We began with a 64-residue minibinder that laid two helices across the strands and loops of its target, a ChrR-like cupin domain-containing protein from Pseudomonadota.

Here is the target: MAATTPDLPGIDKLTPLATRYVDIDRLPWRPTRWPGIRMKVLLEDKASGLTTLLMRWDPGAALPFHEHARIEQTYVLEGRLVDDEGEITAGNYAWRPQGSRHVARTPDGALMIAFFLEPNRFFDDEAPKVRRAPARRRRTPARPARPRAKSKRRT

And here is the starting design: SLSREELLDYLKDALGKMYKQAAKDGPRAQEQVRKILEKHAEEYNFTPEEVAQIEQAMEEYLRQ

Co-folded model of the target and the binder:
Amino acid sequence: MAATTPDLPGIDKLTPLATRYVDIDRLPWRPTRWPGIRMKVLLEDKASGLTTLLMRWDPGAALPFHEHARIEQTYVLEGRLVDDEGEITAGNYAWRPQGSRHVARTPDGALMIAFFLEPNRFFDDEAPKVRRAPARRRRTPARPARPRAKSKRRT
Amino acid sequence: SLSREELLDYLKDALGKMYKQAAKDGPRAQEQVRKILEKHAEEYNFTPEEVAQIEQAMEEYLRQ
């Protein structure tokens, strides 16, 4: 019901059951809270957390330690996405079980589509932030990761 | 949820494995893994001693 493509031109004029055909080139790149990782939002439902992103990772970019709150699916279009277990190369796919945890990186850069049933959980569990200038940030030790009744327990 | 100590133990293992993987790709890739540690240290306010323990683990994995 609340699902949308927030930057798609003309989306407000579509009937509720119409297909949302998305011309990728007409969507803007948005920054993420992590330097070197940008995204285009293909699908977003803020009520459920359902999200599909096209992600561009610059060479050497990494997503810091995180837990997959639900199954996360990734299809790599260019380059490779690497963690301590292995890698996803261009043209290939992986899915991450609920509760799995890792750091992900890309040595040479990557382009991928990522599908989330809910947002990833980071150690301090801060909400993703709109575009940021590079800035040093002090983390307080008292700020816990956010275990919520709605979140799945890790195993 | 994960405690700070559990995060540090996890990073020793994960960054250790990744540092060893990166050796196959050369010094640039190993430096990328060191920068990942640096970013975690900044984000989560690791002490120099905590950073040194993780760096030691990375070197130990490299020797295996």
């Amino acid at each position: 019901m609340a699902a949308t493509t927030p930057d798609l031109p003309g989306i407000d004029k579509l009937t509720p059951l119409a297909t949302r055909y998305v011309d990728i080139d007409r969507l803007p790149w948005r920054p993420t809270r992590w330097p070197g990782i940008r995204m285009k939002v293909l699908l977003e439902d803020k009520a459920s957390g359902l999200t599909t992103l096209l992600m561009r990772w610059d060479p050497g970019a990494a997503l810091p330690f995180h837990e997959h709150a639900r199954i996360e699916q990734t299809y790599v279009l260019e380059g490779r996405l690497v963690d301590d277990e292995g890698e996803i190369t261009a043209g290939n796919y992986a899915w991450r079980p609920q509760g799995s945890r890792h750091v992900a990186r890309t040595p040479d850069g990557a382009l991928m589509i990522a599908f989330f049933l809910e947002p990833n959980r980071f150690f301090d569990d801060e909400a993703p932030k709109v575009r940021r200038a590079p800035a040093r940030r002090r983390r307080t030790p008292a700020r816990p990761a956010r275990p919520r009744a709605k979140s799945k327990r890790r195993t | 949820s994960l405690s700070r100590e559990e995060l540090l133990d996890y990073l020793k293992d994960a960054l250790g494995k990744m540092y060893k993987q990166a050796a196959k790709d050369g010094p640039r890739a190993q430096e990328q893994v060191r920068k990942i540690l640096e970013k975690h240290a900044e984000e989560y306010n690791f002490t120099p001693e905590e950073v040194a323990q993780i760096e030691q683990a990375m070197e130990e994995y490299l020797r295996q």

At one end of the site, binder Leu2, Leu7 and Tyr10 gathered around target Phe65. The first helix continued past target Asp84, while the second ran back from target Asp108, over Arg105, to Pro64. Every structure here was modelled, and every effect on binding came from a calculation rather than an experiment. Each variant was built on the best design so far, which we'll call the template.

## Variant 1: K17F

Binder Lys17, on the first helix, rested against target Asp84. With phenylalanine there, the design was a far poorer predicted binder. The ring still met Asp84, but the binder shifted and its Arg28 lost a salt bridge to target Asp108. A greasy ring was probably an unsuitable neighbor for a carboxylate.

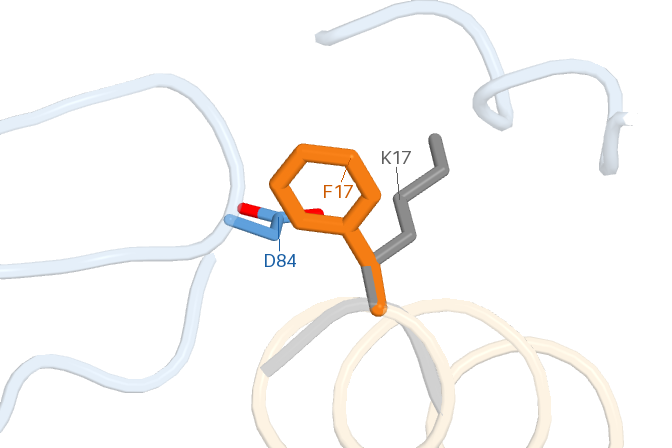
K17F beside target Asp84, with the old side chain in gray, the new one in orange and target residues in blue. Only one of the repeated predictions is pictured each time, with dashes for its possible hydrogen bonds; the description keeps to bonds found in a majority of the models.

## Variant 2: A22K and V33I

Binder Ala22 grazed target Arg105, and binder Val33 lay against that same arginine. Enlarging both was computed to be strongly unfavorable. The variant could not be placed reliably on the target. Crowding or charge repulsion near Arg105 may have contributed, though we couldn't separate the two substitutions.

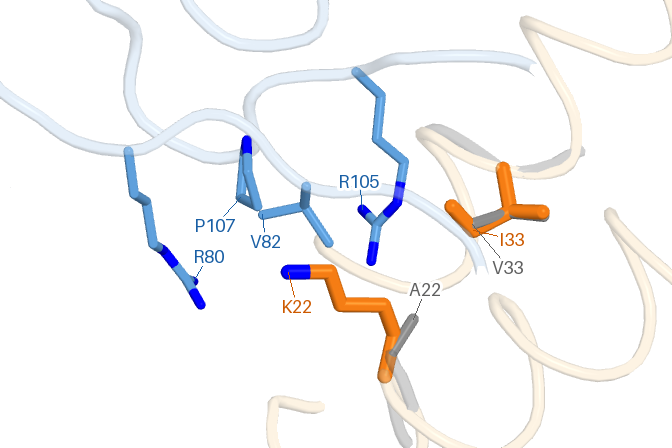
A22K and V33I overlaid on the earlier pose, near target Arg80, Val82, Arg105 and Pro107.

## Variant 3: L2I

In the binder's opening loop, Leu2 touched target Phe65, Arg101 and Phe123. Swapping it for isoleucine was predicted to strengthen binding, and L2I entered the template. Ile2 kept both phenylalanines and let go of the arginine. Its shape may have suited the rings better, but the contacts alone didn't explain the gain.

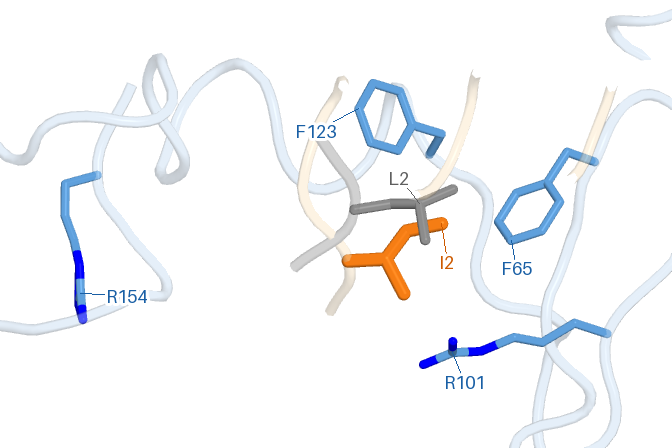
L2I with target Phe65, Arg101 and Phe123.

## Variant 4: A29D and E43M

On the second helix, binder Ala29 just reached target Arg105, while binder Glu43 sat near another negative charge, target Asp124. With both replaced, the modelled interface improved, and we carried the pair forward. Met43 settled against target Trp34, Pro64 and Asp124, and Asp29 brushed target Arg80, Arg105 and Pro107. Trading repulsion for nonpolar packing could have helped, as could bringing an acid near two arginines. Neither substitution was tested alone.

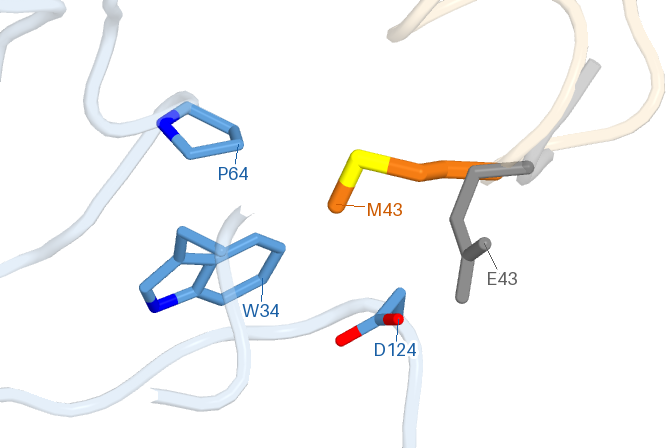
E43M with target Trp34, Pro64 and Asp124.

## Variant 5: M18W and Q21R

Binder Met18 lay across target Asp83, Asp84, Val103 and Arg105, and binder Gln21 hydrogen-bonded to the backbone of Asp83. Together, these substitutions were predicted to weaken binding greatly. Trp18 kept the methionine's partners and bonded to that backbone itself, but Arg21 found no lasting partner. The binder moved, pulling its Ala14 and Lys17 off target Asp84. Extra bulk, the missing glutamine or both could have been responsible.

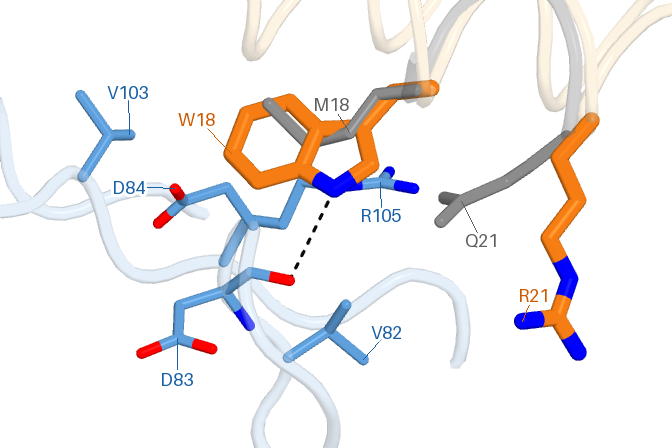
M18W and Q21R with target Asp83, Asp84, Val103 and Arg105.

## Variant 6: H40Y

Binder His40, on the second helix, touched target Pro64 and Val103 and hydrogen-bonded to the backbone of Phe65. With tyrosine in its place, the modelled interface deteriorated sharply. No dependable pose emerged. The longer side chain presumably could not reproduce histidine's hydrogen bond in the same space.

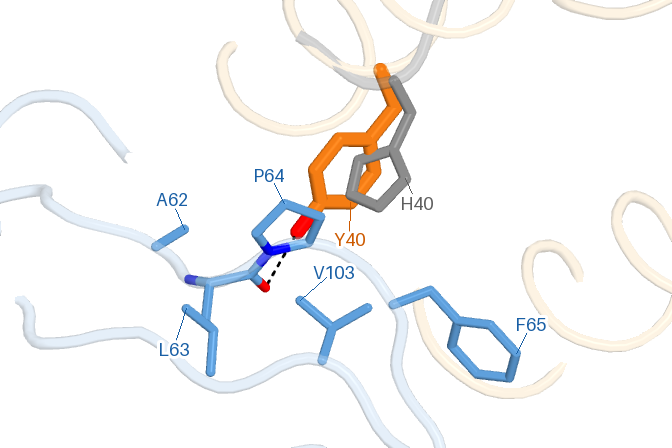
H40Y near target Pro64, Phe65 and Val103.

## Variant 7: A14Y

Back on the first helix, binder Ala14 rested on target Asp84. Tyrosine here made a much poorer predicted binder. It added contacts with target His102 and Val103, including a backbone hydrogen bond, but the pose changed and binder Tyr10 lost its hold on those same residues. The ring was probably too large to fit without displacing its neighbors.

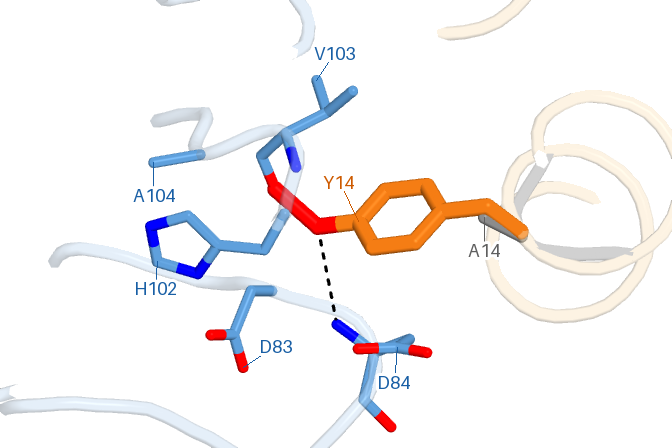
A14Y with target Asp84, His102 and Val103.

## Variant 8: L7N

Early in that helix, binder Leu7 leaned on target Phe65. Asparagine was computed to be highly unfavorable. It still reached the ring, but the binder repositioned and its Ile2 came away from Phe65. A polar amide likely made a poor replacement for leucine in this hydrophobic cluster.

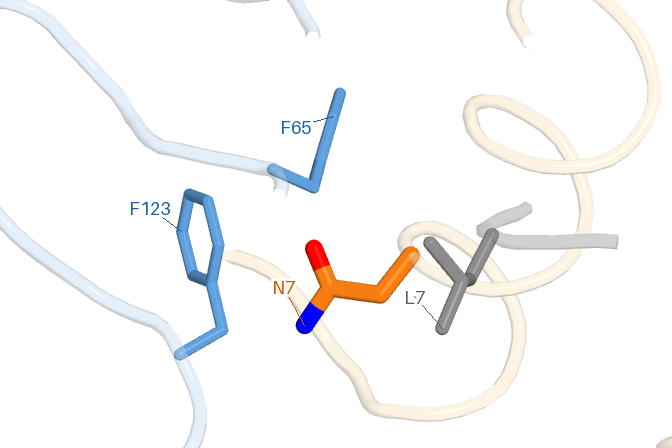
L7N with target Phe65 and Phe123.

## Variant 9: L11F and Q32N

Binder Leu11 only skimmed target Val103, while binder Gln32 touched target Gly60 and Pro107 and bonded to the proline's backbone. Changing both left predicted binding about the same, so the template stood. In a shifted pose, Phe11 met target Phe65 and Val103, whereas the shorter Asn32 scarcely reached Gly60. A gain and a loss may have cancelled.

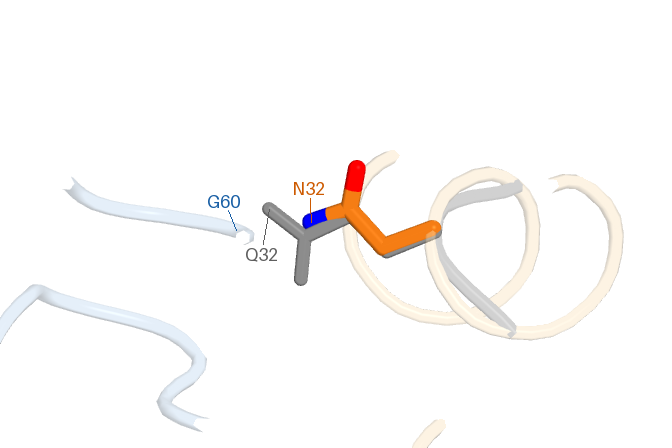
Q32N beside target Gly60.

## Variant 10: Y10N

Binder Tyr10 lay against target Phe65 and His102 and hydrogen-bonded to the backbone of Val103. Asparagine was computed to be roughly neutral, and it wasn't kept. Asn10 retained only the Phe65 contact, but binder Glu6 gained a salt bridge to target Arg101, which perhaps helped offset the missing ring.

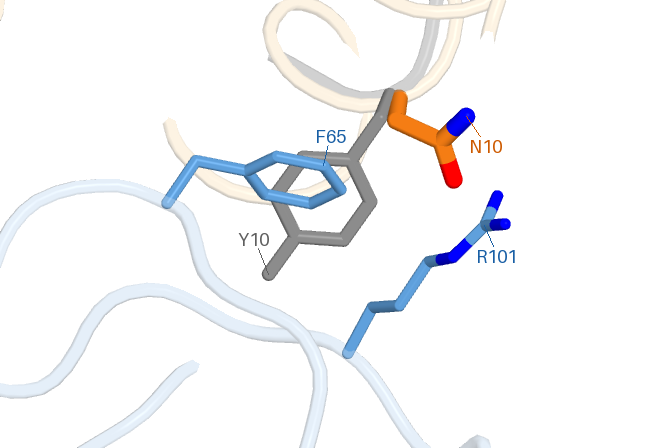
Y10N with target Phe65 and Arg101.

## Variant 11: Y10V

That same binder tyrosine, spanning target Phe65, His102 and Val103, next became valine. This substitution was predicted to weaken binding. Like asparagine, valine touched only Phe65, though now the pose shifted. The position may have preferred a polar group, or valine's branching may have suited the helix less well.

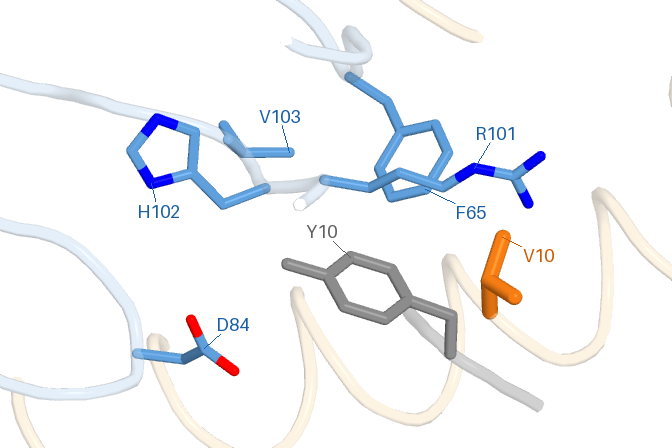
Y10V with target Phe65, Arg101, His102 and Val103.

## Variant 12: A14I

We returned to binder Ala14, whose only partner was target Asp84. Isoleucine gave a better predicted binder, which became the template. Ile14 reached target Phe65, His102 and Val103 as well as Asp84. Binder Tyr10 switched its hydrogen bond to target Arg101, and binder Asp29 formed a salt bridge with target Arg105. Isoleucine seemed to fill a space that alanine left empty and tyrosine overfilled.

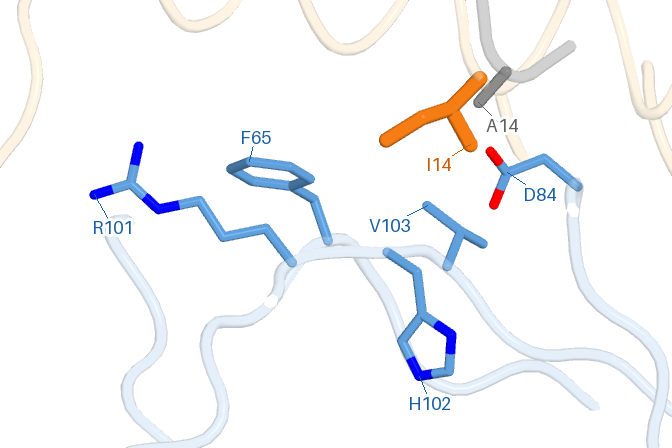
A14I with target Phe65, Asp84, His102 and Val103.

## Variant 13: R28V

On the second helix, binder Arg28 paired with target Asp108 and hydrogen-bonded to the backbone of Pro107. The modelled interface deteriorated severely with valine, and the binder's placement became uncertain. A short, uncharged side chain could supply neither interaction, suggesting that the arginine had anchored this end.

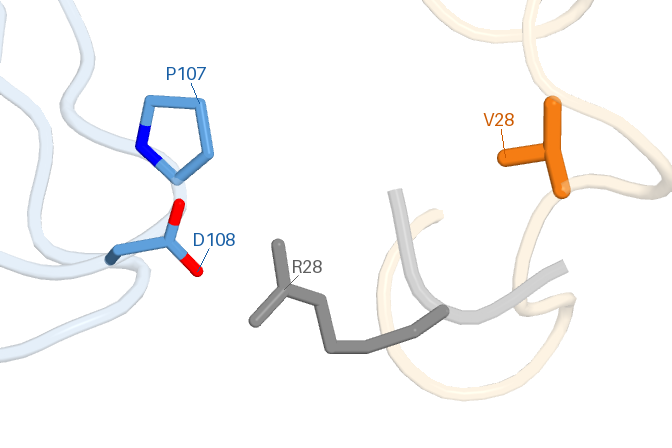
R28V overlaid on the earlier pose, beside target Pro107 and Asp108.

## Variant 14: L11A

By now, binder Leu11 sat against target Phe65. Trimming it to alanine was computed to be unfavorable. Ala11 made no consistent contact with the target, and gains along the second helix apparently didn't make up for the lost packing.

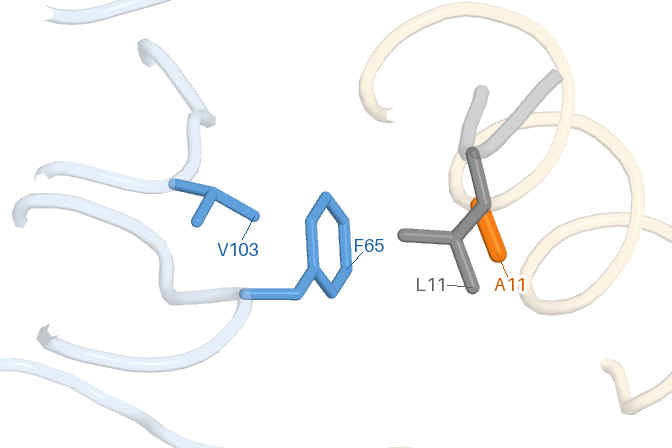
L11A with target Phe65 and Val103.

## Variant 15: A22L

Binder Ala22, in glancing contact with target Arg105, was now changed on its own. Leucine was predicted to weaken binding substantially. It pressed against the arginine, but the binder moved, and its Asp29 and Val33 both lost that partner. Both variants that enlarged position 22 fared badly, which suggested there was little room.

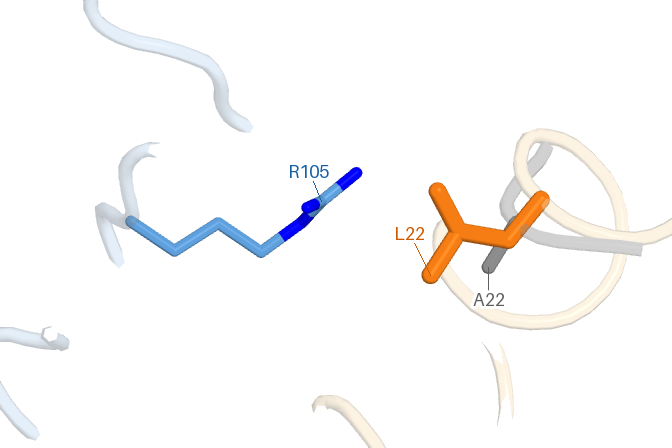
A22L beside target Arg105.

## Variant 16: K17N

Binder Lys17 still lay alongside target Asp84. With asparagine, predicted binding was essentially unchanged, and the template kept its lysine. Asn17 maintained the contact despite a shift in pose. Recalling the phenylalanine here, we could infer that polarity mattered more than positive charge.

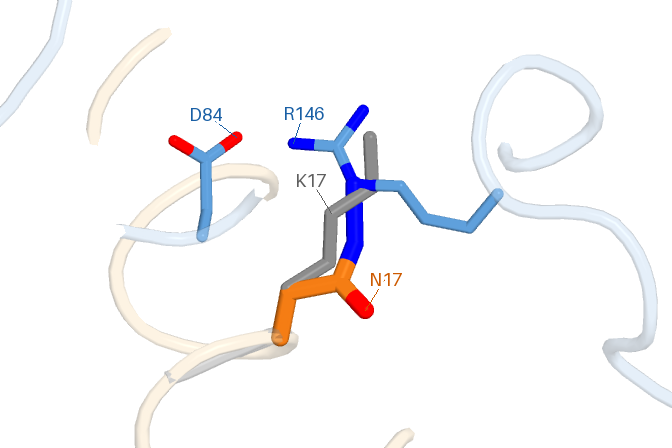
K17N with target Asp84 and Arg146.

## Variant 17: H40Y

H40Y came up again on the newer template, where binder His40 met target Pro64 and bonded to the backbone of Phe65. The result was a far poorer predicted binder, once more without a trustworthy pose. The added packing from binder Ile14 apparently couldn't compensate for losing the histidine.

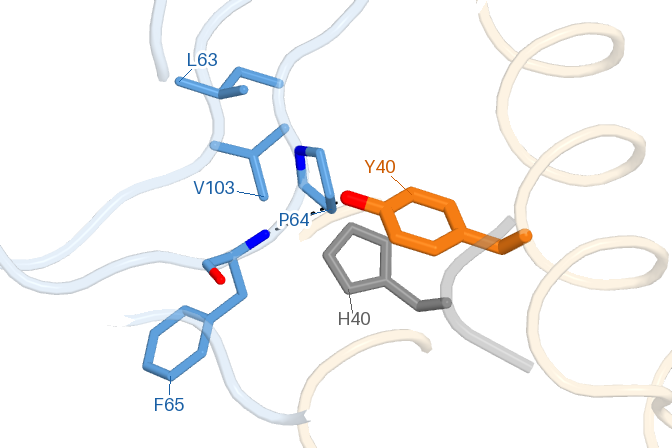
H40Y near target Leu63, Pro64, Phe65 and Val103.

## Variant 18: Y10E

Binder Tyr10 now touched target Phe65 and hydrogen-bonded to target Arg101. With glutamate, the modelled interface held about level, and the template stayed as it was. Glu10 kept the Phe65 contact and, along with binder Glu6, formed a salt bridge to Arg101. Charge pairing plausibly stood in for the tyrosine's hydrogen bond.

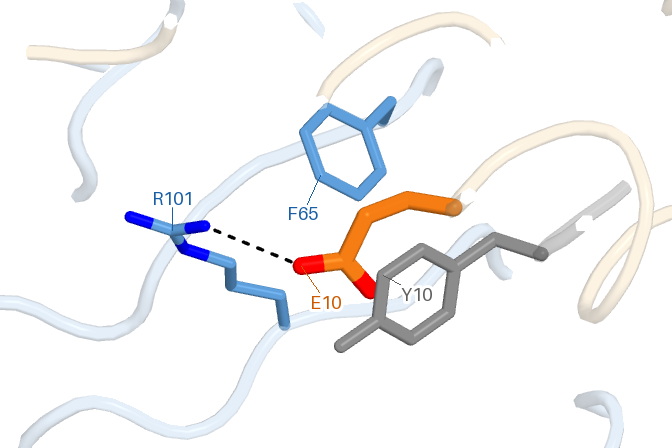
Y10E with target Phe65 and Arg101.

## Variant 19: D29A and H40Y

Binder Asp29 had its salt bridge to target Arg105, and binder His40 its contacts with target Pro64 and the Phe65 backbone. Replacing both was computed to be very unfavorable, and no reliable arrangement was found. Because H40Y alone had a similar effect, we learned little about the worth of Asp29.

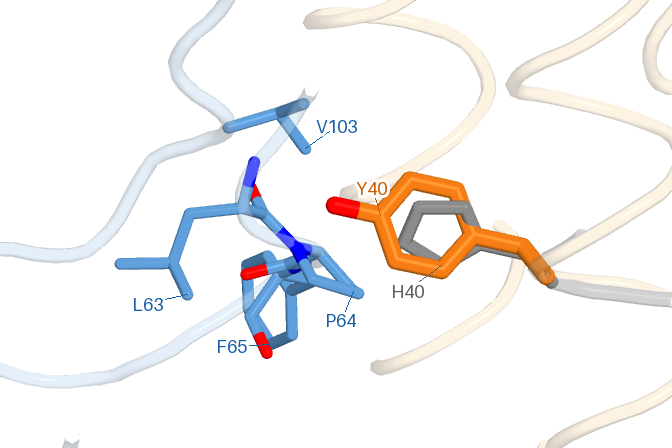
H40Y overlaid on the earlier pose, near target Pro64, Phe65 and Val103.

## The final design and what the target favored

The best design was variant 12, carrying L2I, A14I, A29D and E43M. It was a far better predicted binder than the starting design, and its interface was modelled with confidence.

Here is its sequence: SISREELLDYLKDILGKMYKQAAKDGPRDQEQVRKILEKHAEMYNFTPEEVAQIEQAMEEYLRQ

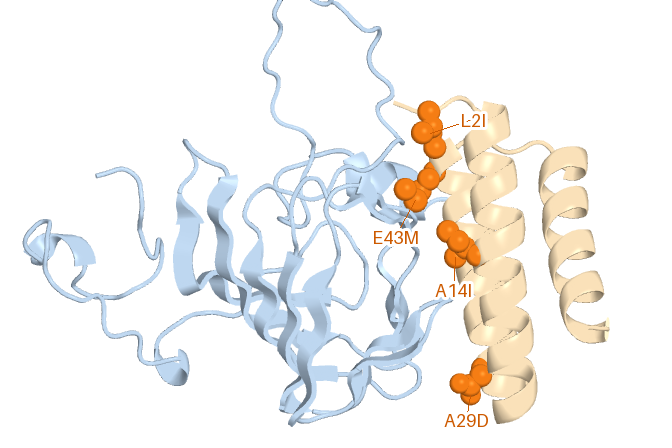
The final complex, with the target in pale blue, the binder in pale orange and the side chains changed from the start as orange spheres.

So what did the predictions favor? Around target Phe65, they favored hydrophobic side chains: binder Ile2, Leu7, Leu11 and Ile14, the last also reaching target His102 and Val103. Nearby, binder position 10 accepted tyrosine, asparagine or glutamate, and position 17 took lysine or asparagine, so both seemed to want a polar group. Binder Met18 and Gln21, changed only together, were best left in place by target Asp83 and Asp84.

On the second helix, the predictions favored two apparent anchors, binder Arg28 at target Pro107 and Asp108, and binder His40 at the backbone of target Phe65. They also favored, as a pair, an acid at binder position 29 facing target Arg105 and a methionine at 43 beside target Trp34 and Asp124.

The things to avoid in the binder, by these predictions, were a polar residue at 7, valine at 10, a tiny side chain at 11, a large aromatic ring at 14 or 17, extra bulk at 22, and the loss of either anchor. In the models, this target rewarded added packing where there seemed to be room for it, provided the polar anchors stayed in place.